# Editing a nanobody against a Xenorhabdus bovienii AMP-binding protein

Target, AMP-binding protein from Xenorhabdus bovienii (possibly a single domain): SVLRENYQQQHHKPMPVNTLIALYLDRSLEMVISILAVLKAGGAYVPISPEYPPERVDFILQDSQTPCILTQQRYLAALAEYTRSLSDRPILIAAD

Starting nanobody, numbered sequentially like the target: EVQLVESGGGLVQAGGSLRLSCVASGITSDDHIMAWYRQPPGNERDWVATIIGSRTSYADSVKGRFTVSRDNAKNTLYLQMNSLEPEDTATYYCWDLTNLIWGQGTLVTVSS

This is the structural model for those sequences.
């Protein structure tokens, strides 16, 4: 994430070519499909297990600086709470 | 550069229908992950529907009433809204995950 911050700061680009998308999904076929969809769209991903403790989730979100979390409907409310305190709240999108 | 422009909003009676359009300039791939959101007056934006390739998903509150579709030849995302209810009143936005860009929004008002 440090390299990404330096790149964005140096180049002042609104949309990096290889944007890091968080995947907050159960381990399932849905996760595999979502990974492939992000890669086909030209992005990169960081997986976040719904079983991770809150501190680990917070660290990954802060470190990745992800603009978007691709998740499942059942997790939308919880992720809204996790991200409420972030200065740049990621967009939450459900894949199911 | 990518730009998204929503249209099709307006005033409609409860039980009525509207079709929203989101025209995208600069999109060249069928693989874009796109979504519809809505922002009711005085509230935050809520997720409505997602399209990934040919797969679609819907918030429980709109499932069975709203349909998202995509016409790649016209670079246009659609939201067909049927059986509209007053609680569907909101500004509707399209979102392109691939390019991280919102449209300007189109207002839908559903009167009782």

Every structure and binding outcome described here was predicted by computation, not measured.

## 1. Ser57 to Asp

The binder edit Ser57 to Asp was examined against the starting design, the first reference. Predicted binding was greatly diminished, and no reliable pose emerged. Ser57, in CDR2, had hydrogen-bonded to the backbone of target Ala94 and rested against target Asp96. Aspartate probably failed because it lacked the hydroxyl and brought negative charge beside an acidic residue.

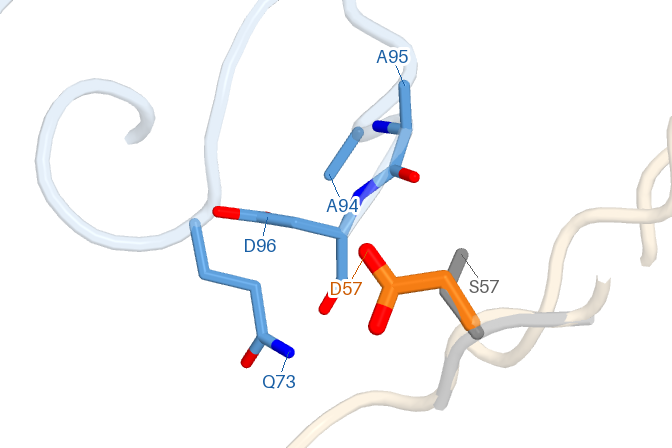
Ser57 to Asp overlaid on the reference pose, with the old side chain gray, the new one orange, and target Gln73, Ala94, Ala95 and Asp96 blue. Only one of the repeated predictions is pictured each time, with dashes for its possible hydrogen bonds; the text counts only contacts that most of the models share.

## 2. Ile33 to Met and Ser57 to Asp

For the variant with binder Ile33 to Met and Ser57 to Asp, binding was expected to be far weaker than the reference's. Ile33, in CDR1, had packed against Ala37 and Val38 on a target helix, but no dependable pose now formed. Asp57 alone had done the same, so methionine's own effect remained unknown.

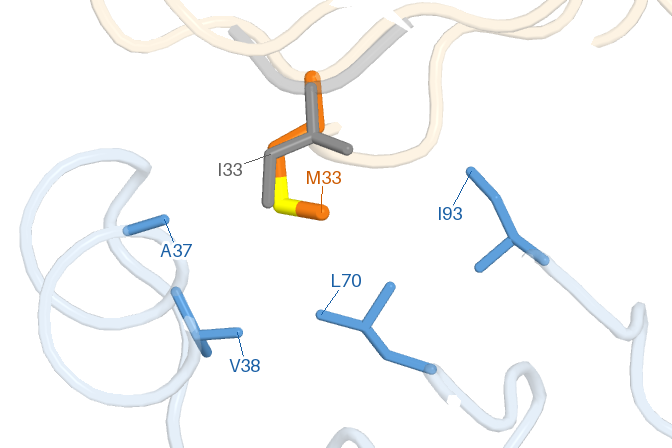
Ile33 to Met overlaid on the reference pose, with target Ala37, Val38, Leu70 and Ile93.

## 3. Ser57 to His

The binder was changed by Ser57 to His. What followed for predicted binding was severe impairment, again without a trustworthy pose. Histidine is not acidic, so charge repulsion could not explain both replacements. More likely, the space beside target Ala94 and Asp96 required a small hydrogen-bonding side chain.

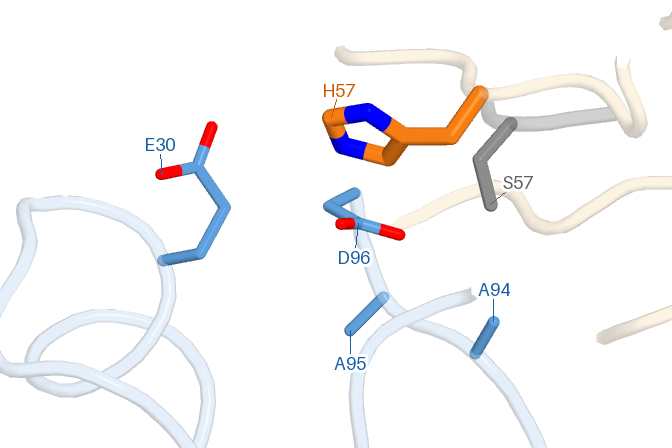
Ser57 to His, with target Glu30, Ala94, Ala95 and Asp96.

## 4. Leu100 to Ser

According to the model, Leu100 to Ser likely diminished binding by a wide margin. Leu100, in CDR3, had lain against the target loop residues Thr19 and Pro67. Serine kept only Pro67, and the pose shifted, suggesting that leucine's nonpolar reach helped seat the binder.

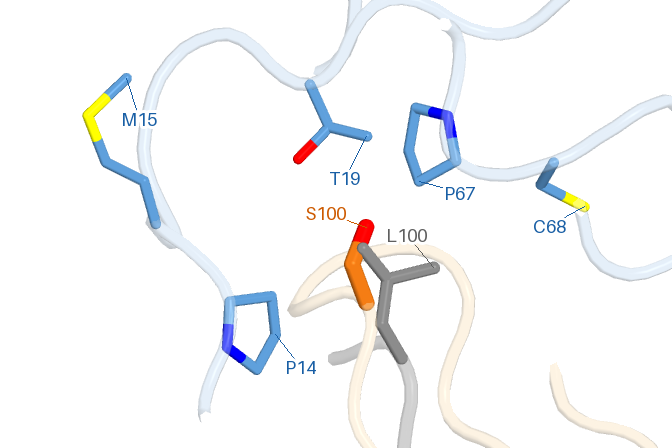
Leu100 to Ser, with target Pro14, Met15, Thr19, Pro67 and Cys68.

## 5. Tyr58 to Thr

The prediction was that Tyr58 to Thr strengthened binding, and this design became the reference. Both versions of this CDR2 residue hydrogen-bonded to target Gln73 through their backbone. Elsewhere, binder Trp95 gained contact with target Cys68, while binder Ile33 lost target Val38. These contacts did not clearly account for the gain.

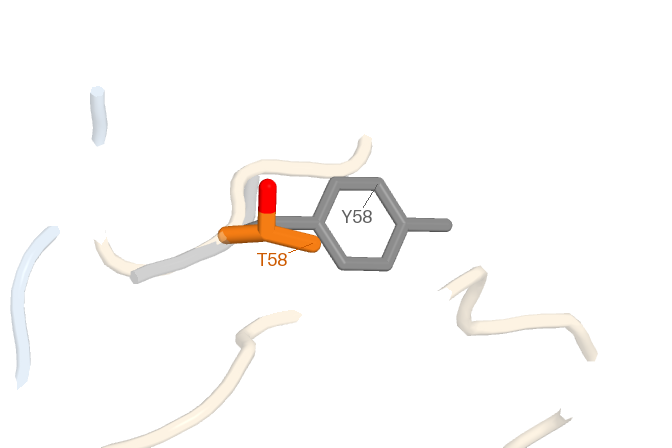
Tyr58 to Thr, with no target residue near enough to draw.

## 6. Leu97 to Met

Compared with the reference, the binder carrying Leu97 to Met showed essentially no change in predicted affinity, and the edit was not kept. Leu97, in CDR3, had packed against the target strand residues Ile21 and Cys68. In a shifted pose, methionine met target Met15 and Val38 instead, apparently trading one nonpolar patch for another.

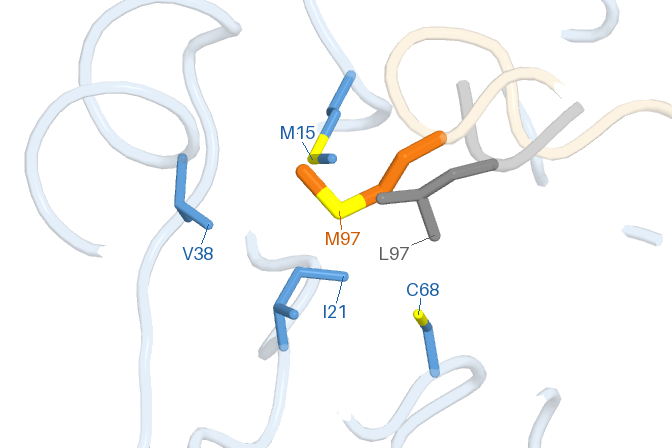
Leu97 to Met, with target Met15, Ile21, Val38 and Cys68.

## 7. Thr58 to Ser

Next, Thr58 to Ser was examined. Modelled binding was practically unaffected, and threonine stayed. The backbone hydrogen bond to target Gln73 persisted, and threonine's extra methyl group seemed to add little.

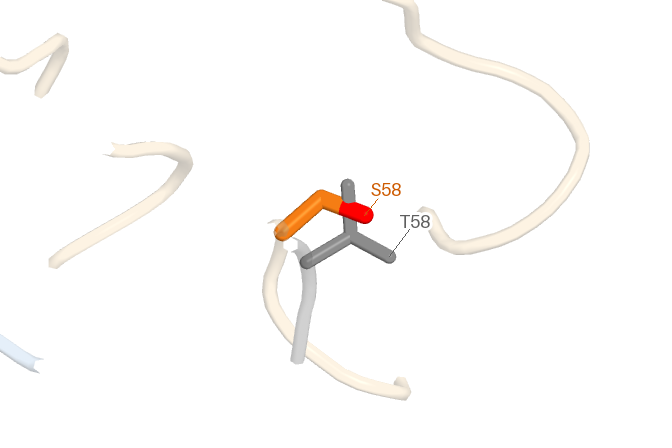
Thr58 to Ser, with no target residue within drawing range.

## 8. Thr50 to Asp and Leu100 to Phe

With Thr50 to Asp and Leu100 to Phe, binding was expected to be much weaker than the reference's, and no credible pose was found. Thr50, in CDR2, had packed against target Ile93 and hydrogen-bonded to the backbone of target Ala94. Leu100 had contacted target Val2 and Pro67. A charge against the hydrophobic strand or an oversized ring could each have been responsible.

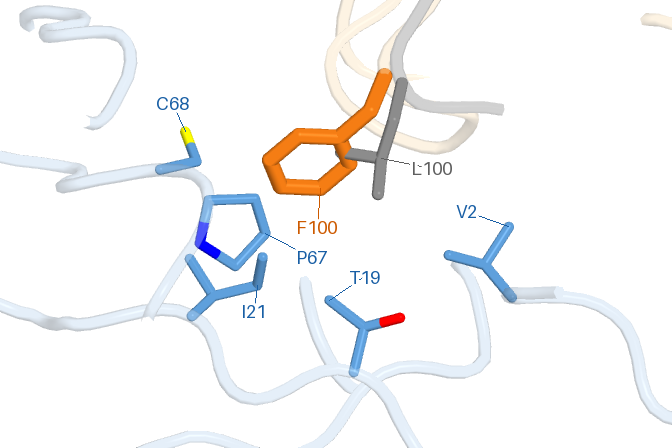
Leu100 to Phe overlaid on the reference pose, with target Val2, Thr19, Ile21, Pro67 and Cys68.

## 9. Ser57 to Asp

The binder was again changed by Ser57 to Asp, now alongside Thr58. The predicted result was severe impairment, with no reliable pose. Serine's fit against target Ala94 and Asp96 appeared just as necessary with the new neighbor.

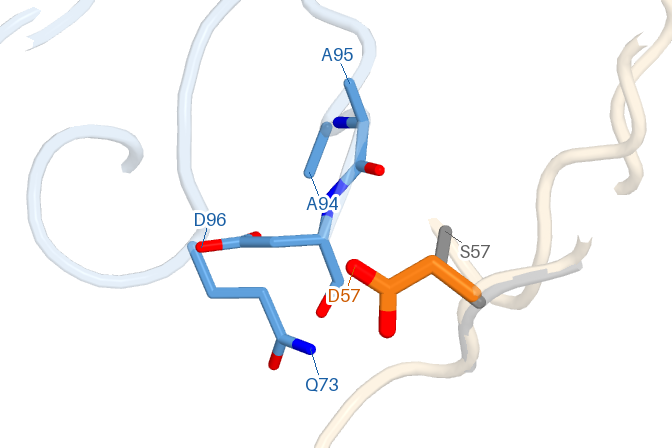
Ser57 to Asp overlaid on the reference pose, with target Gln73, Ala94, Ala95 and Asp96.

## 10. Ile52 to Val and Thr98 to Met

By the model's account, Ile52 to Val with Thr98 to Met likely diminished binding sharply. In CDR2, Ile52 had only grazed target Ala37 and Ala95, and valine grazed target Ile33 and Ala37. In CDR3, Met98 packed against target Ala41 as threonine had. Such small differences did not explain the loss or single out either edit.

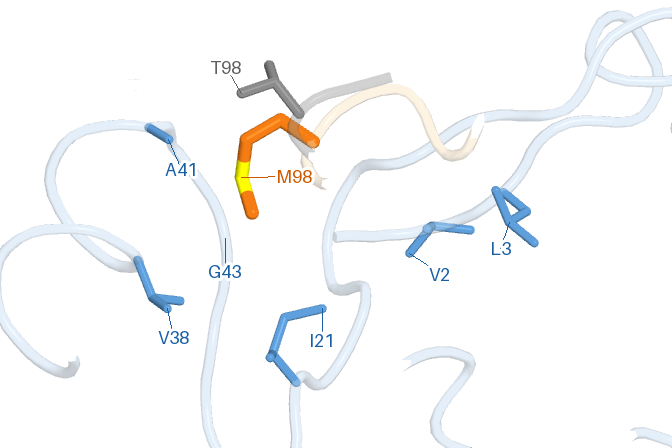
Thr98 to Met, with target Val2, Leu3, Ile21, Val38, Ala41 and Gly43.

## 11. Thr58 to Arg and Leu100 to Val

The computed expectation was that Thr58 to Arg with Leu100 to Val weakened binding. Arg58 kept the backbone bond to target Gln73, while Val100 held target Pro67 but lost target Val2. The pose moved, and binder Tyr37 gained target Ile93. Shortening residue 100 may have hurt, as in design 4, although arginine could also have contributed.

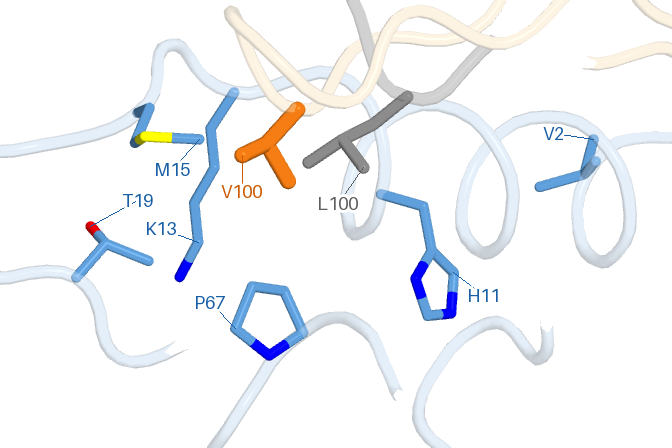
Leu100 to Val, with target Val2, His11, Lys13, Met15, Thr19 and Pro67.

## 12. Leu97 to Ala and Asn99 to Trp

Relative to the reference, the binder carrying Leu97 to Ala and Asn99 to Trp showed a large loss of predicted affinity. Alanine lost target Cys68 and only brushed target Ile21. Asn99 had skimmed target Val2 and Leu3, whereas tryptophan found no lasting partner. As the pose shifted, binder Ile33 lost target Ala37, and binder Ala35 and Thr50 lost target Ile93. Poorer hydrophobic filling at 97 was a plausible cause, but was not tested alone.

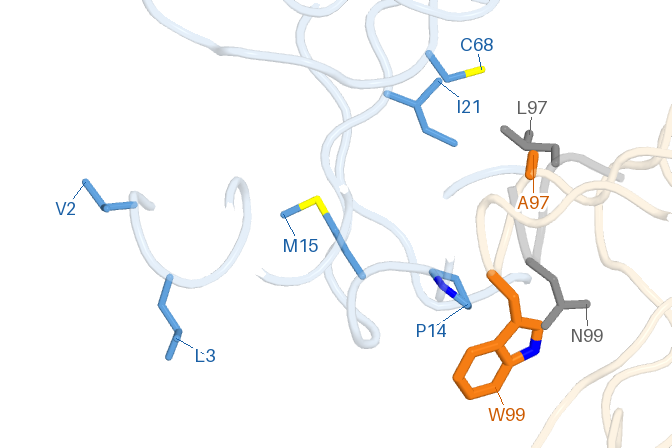
Leu97 to Ala and Asn99 to Trp, with target Val2, Leu3, Pro14, Met15, Ile21 and Cys68.

## 13. Ala59 to Leu and Thr98 to Leu

Ala59 to Leu and Thr98 to Leu were examined together. Predicted binding was enhanced, and both were carried into the new reference. Residue 59, in CDR2, still only grazed target Gln73, and residue 98 still packed against target Ala41. The pose shifted, with binder Asp60 gaining a hydrogen bond to target Gln73 and binder Trp47 losing target Leu76. The reseating may have helped, but neither edit could be credited alone.

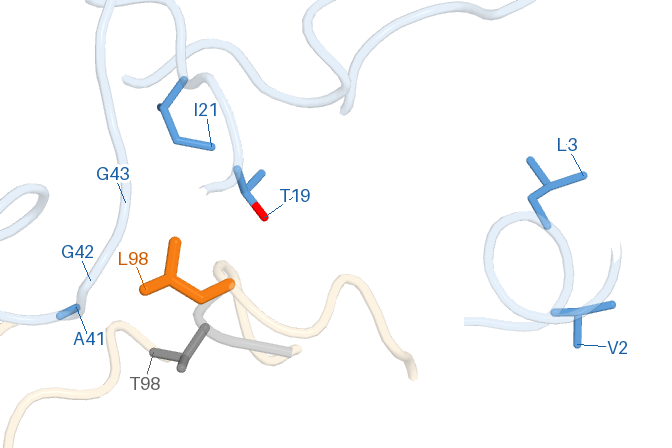
Thr98 to Leu, with target Val2, Leu3, Thr19, Ile21, Ala41, Gly42 and Gly43.

## 14. Thr50 to Pro and Arg55 to Gly

For the Thr50 to Pro and Arg55 to Gly variant, binding was expected to fall far below the reference's, and no dependable pose remained. Proline removed the hydroxyl that had probably bonded to target Ala94. Glycine removed Arg55's salt bridge with target Glu30 and its packing against target Ile33. Either loss might have unseated CDR2.

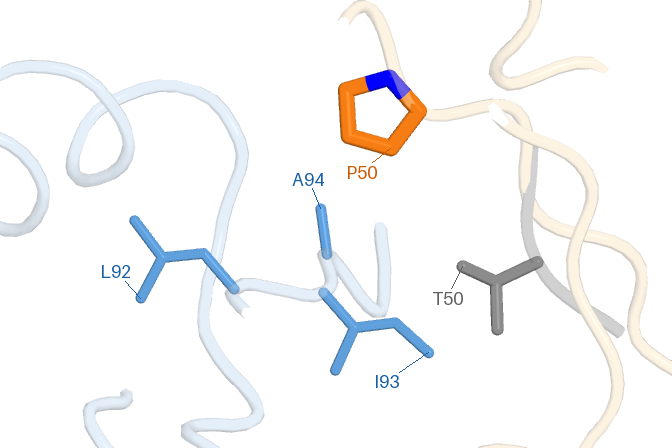
Thr50 to Pro overlaid on the reference pose, with target Leu92, Ile93 and Ala94.

## 15. Ile52 to Met and Leu97 to Met

The binder was changed by Ile52 to Met and Leu97 to Met. What followed was a predicted enhancement, and this design became the reference. Met52 packed against target Ala37, which isoleucine had merely brushed. Met97 kept leucine's contacts with target Ile21, Cys68 and Ile93 and added Leu70. Binder Ile33 also gained target Ala41, and binder Leu98 gained target Thr19. The long, flexible side chains probably filled the nonpolar surface better, although Met97 alone had been neutral in design 6.

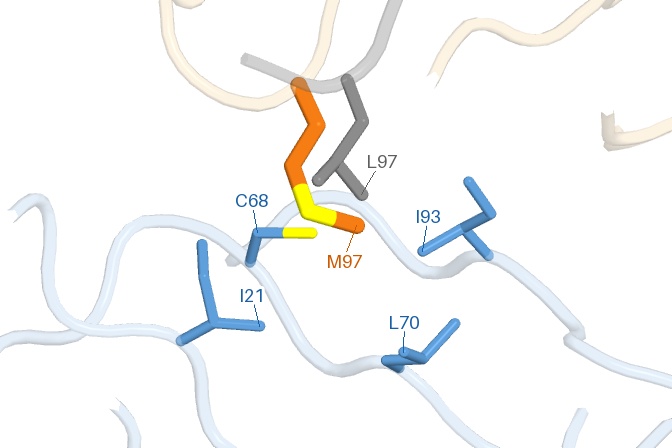
Leu97 to Met, with target Ile21, Cys68, Leu70 and Ile93.

## 16. Ala35 to Ser and Ile101 to Pro

The model indicated that Ala35 to Ser with Ile101 to Pro likely diminished binding. Ser35, in CDR1, loosened alanine's contact with target Ile93, and Pro101, in CDR3, lost target Gln10. The shifted pose broke binder Thr50's bond to target Ala94 and parted binder Ile33 from target Ala37. Met97 exchanged target Cys68 for Ala41 and a backbone bond to Thr19. Either a hydroxyl against the hydrophobic strand or a stiffened CDR3 could have been at fault.

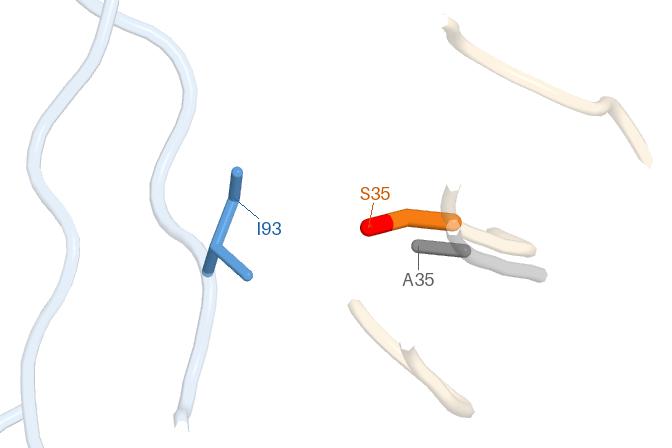
Ala35 to Ser, with target Ile93.

## 17. Ile101 to Leu

The prediction was that Ile101 to Leu left binding about unchanged, and isoleucine was retained. Leucine made no stable target contact, so isoleucine's packing against target Gln10 appeared dispensable. Losing that contact was therefore unlikely to explain design 16.

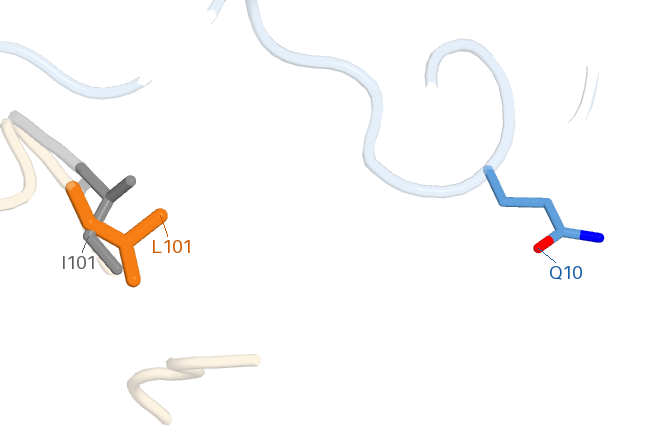
Ile101 to Leu, with target Gln10.

## 18. Leu98 to Lys

Against the reference, the binder carrying Leu98 to Lys showed a loss of predicted affinity. Leu98 had packed against target Thr19, Ala41 and Gly43, with a backbone hydrogen bond to Thr19. Lysine only skimmed Ala41. Binder Met97 also lost target Cys68 and Leu70, though binder Met52 picked up Leu70. A charged side chain seemed poorly suited to this uncharged site.

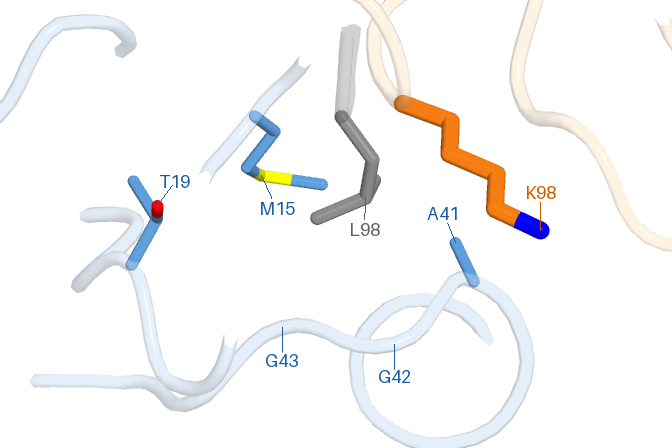
Leu98 to Lys, with target Met15, Thr19, Ala41, Gly42 and Gly43.

## 19. Thr58 to Tyr and Leu98 to Asn

Thr58 to Tyr and Leu98 to Asn were examined together. Modelled binding was diminished. Tyr58 kept the backbone bond to target Gln73. Asn98 packed against target Ala41 and hydrogen-bonded to its backbone, but lost target Thr19 and Gly43. Binder Ile33 lost target Ala41, and binder Met97 lost target Leu70. Reduced packing may have outweighed the new bond, although restoring tyrosine also undid an earlier gain.

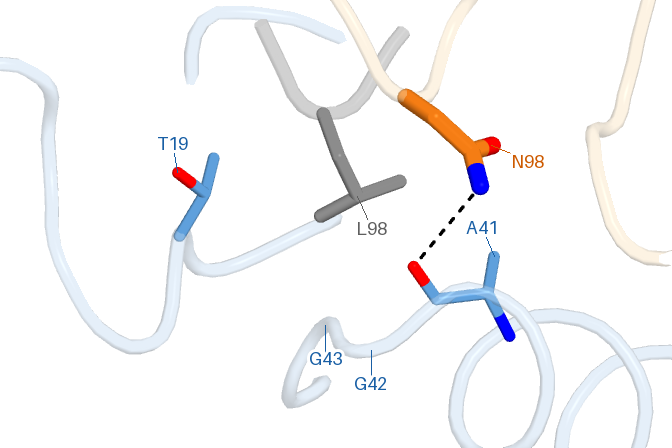
Leu98 to Asn, with target Thr19, Ala41, Gly42 and Gly43.

## The best design and what the predictions favored

Design 15 was best overall, carrying Ile52 to Met, Tyr58 to Thr, Ala59 to Leu, Leu97 to Met and Thr98 to Leu. It was predicted to bind far better than the start, with a confidently modelled interface.

Final sequence: EVQLVESGGGLVQAGGSLRLSCVASGITSDDHIMAWYRQPPGNERDWVATIMGSRTSTLDSVKGRFTVSRDNAKNTLYLQMNSLEPEDTATYYCWDMLNLIWGQGTLVTVSS

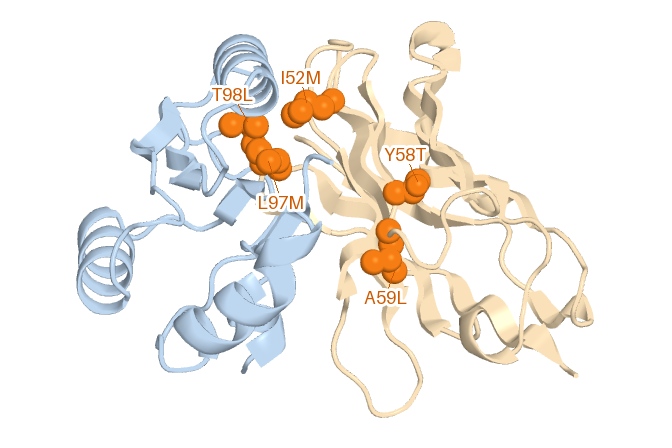
The final complex, with the target pale blue, the binder pale orange and the edited side chains as orange spheres.

The predictions favored nonpolar cover over the target's strands and adjoining helix. Binder Ala35, Tyr37, Trp47, Trp95 and Trp102 covered the stretch from target Ile91 to Ala94, while binder Ile33 and Met52 met the helix around target Ala37. In CDR3, the preference was for methionine or leucine at 97, against target Ile21 and Cys68, and for leucine at 98 and 100, beside target Thr19.

Polar contacts bordered this core. Binder Ser57 and Thr50 bonded to the backbone of target Ala94, and binder Thr58 and Asp60 to target Gln73. Binder Arg55 and Glu44 formed salt bridges with target Glu30 and Arg89, respectively. Binder position 58 favored a small threonine or serine, while 101 accepted either isoleucine or leucine.

The clearest things to avoid in the binder were aspartate or histidine at 57, serine at 100 and lysine at 98. On the weaker evidence of paired edits, the predictions also argued against disturbing Ala35, Thr50 or Arg55, or shortening residue 97.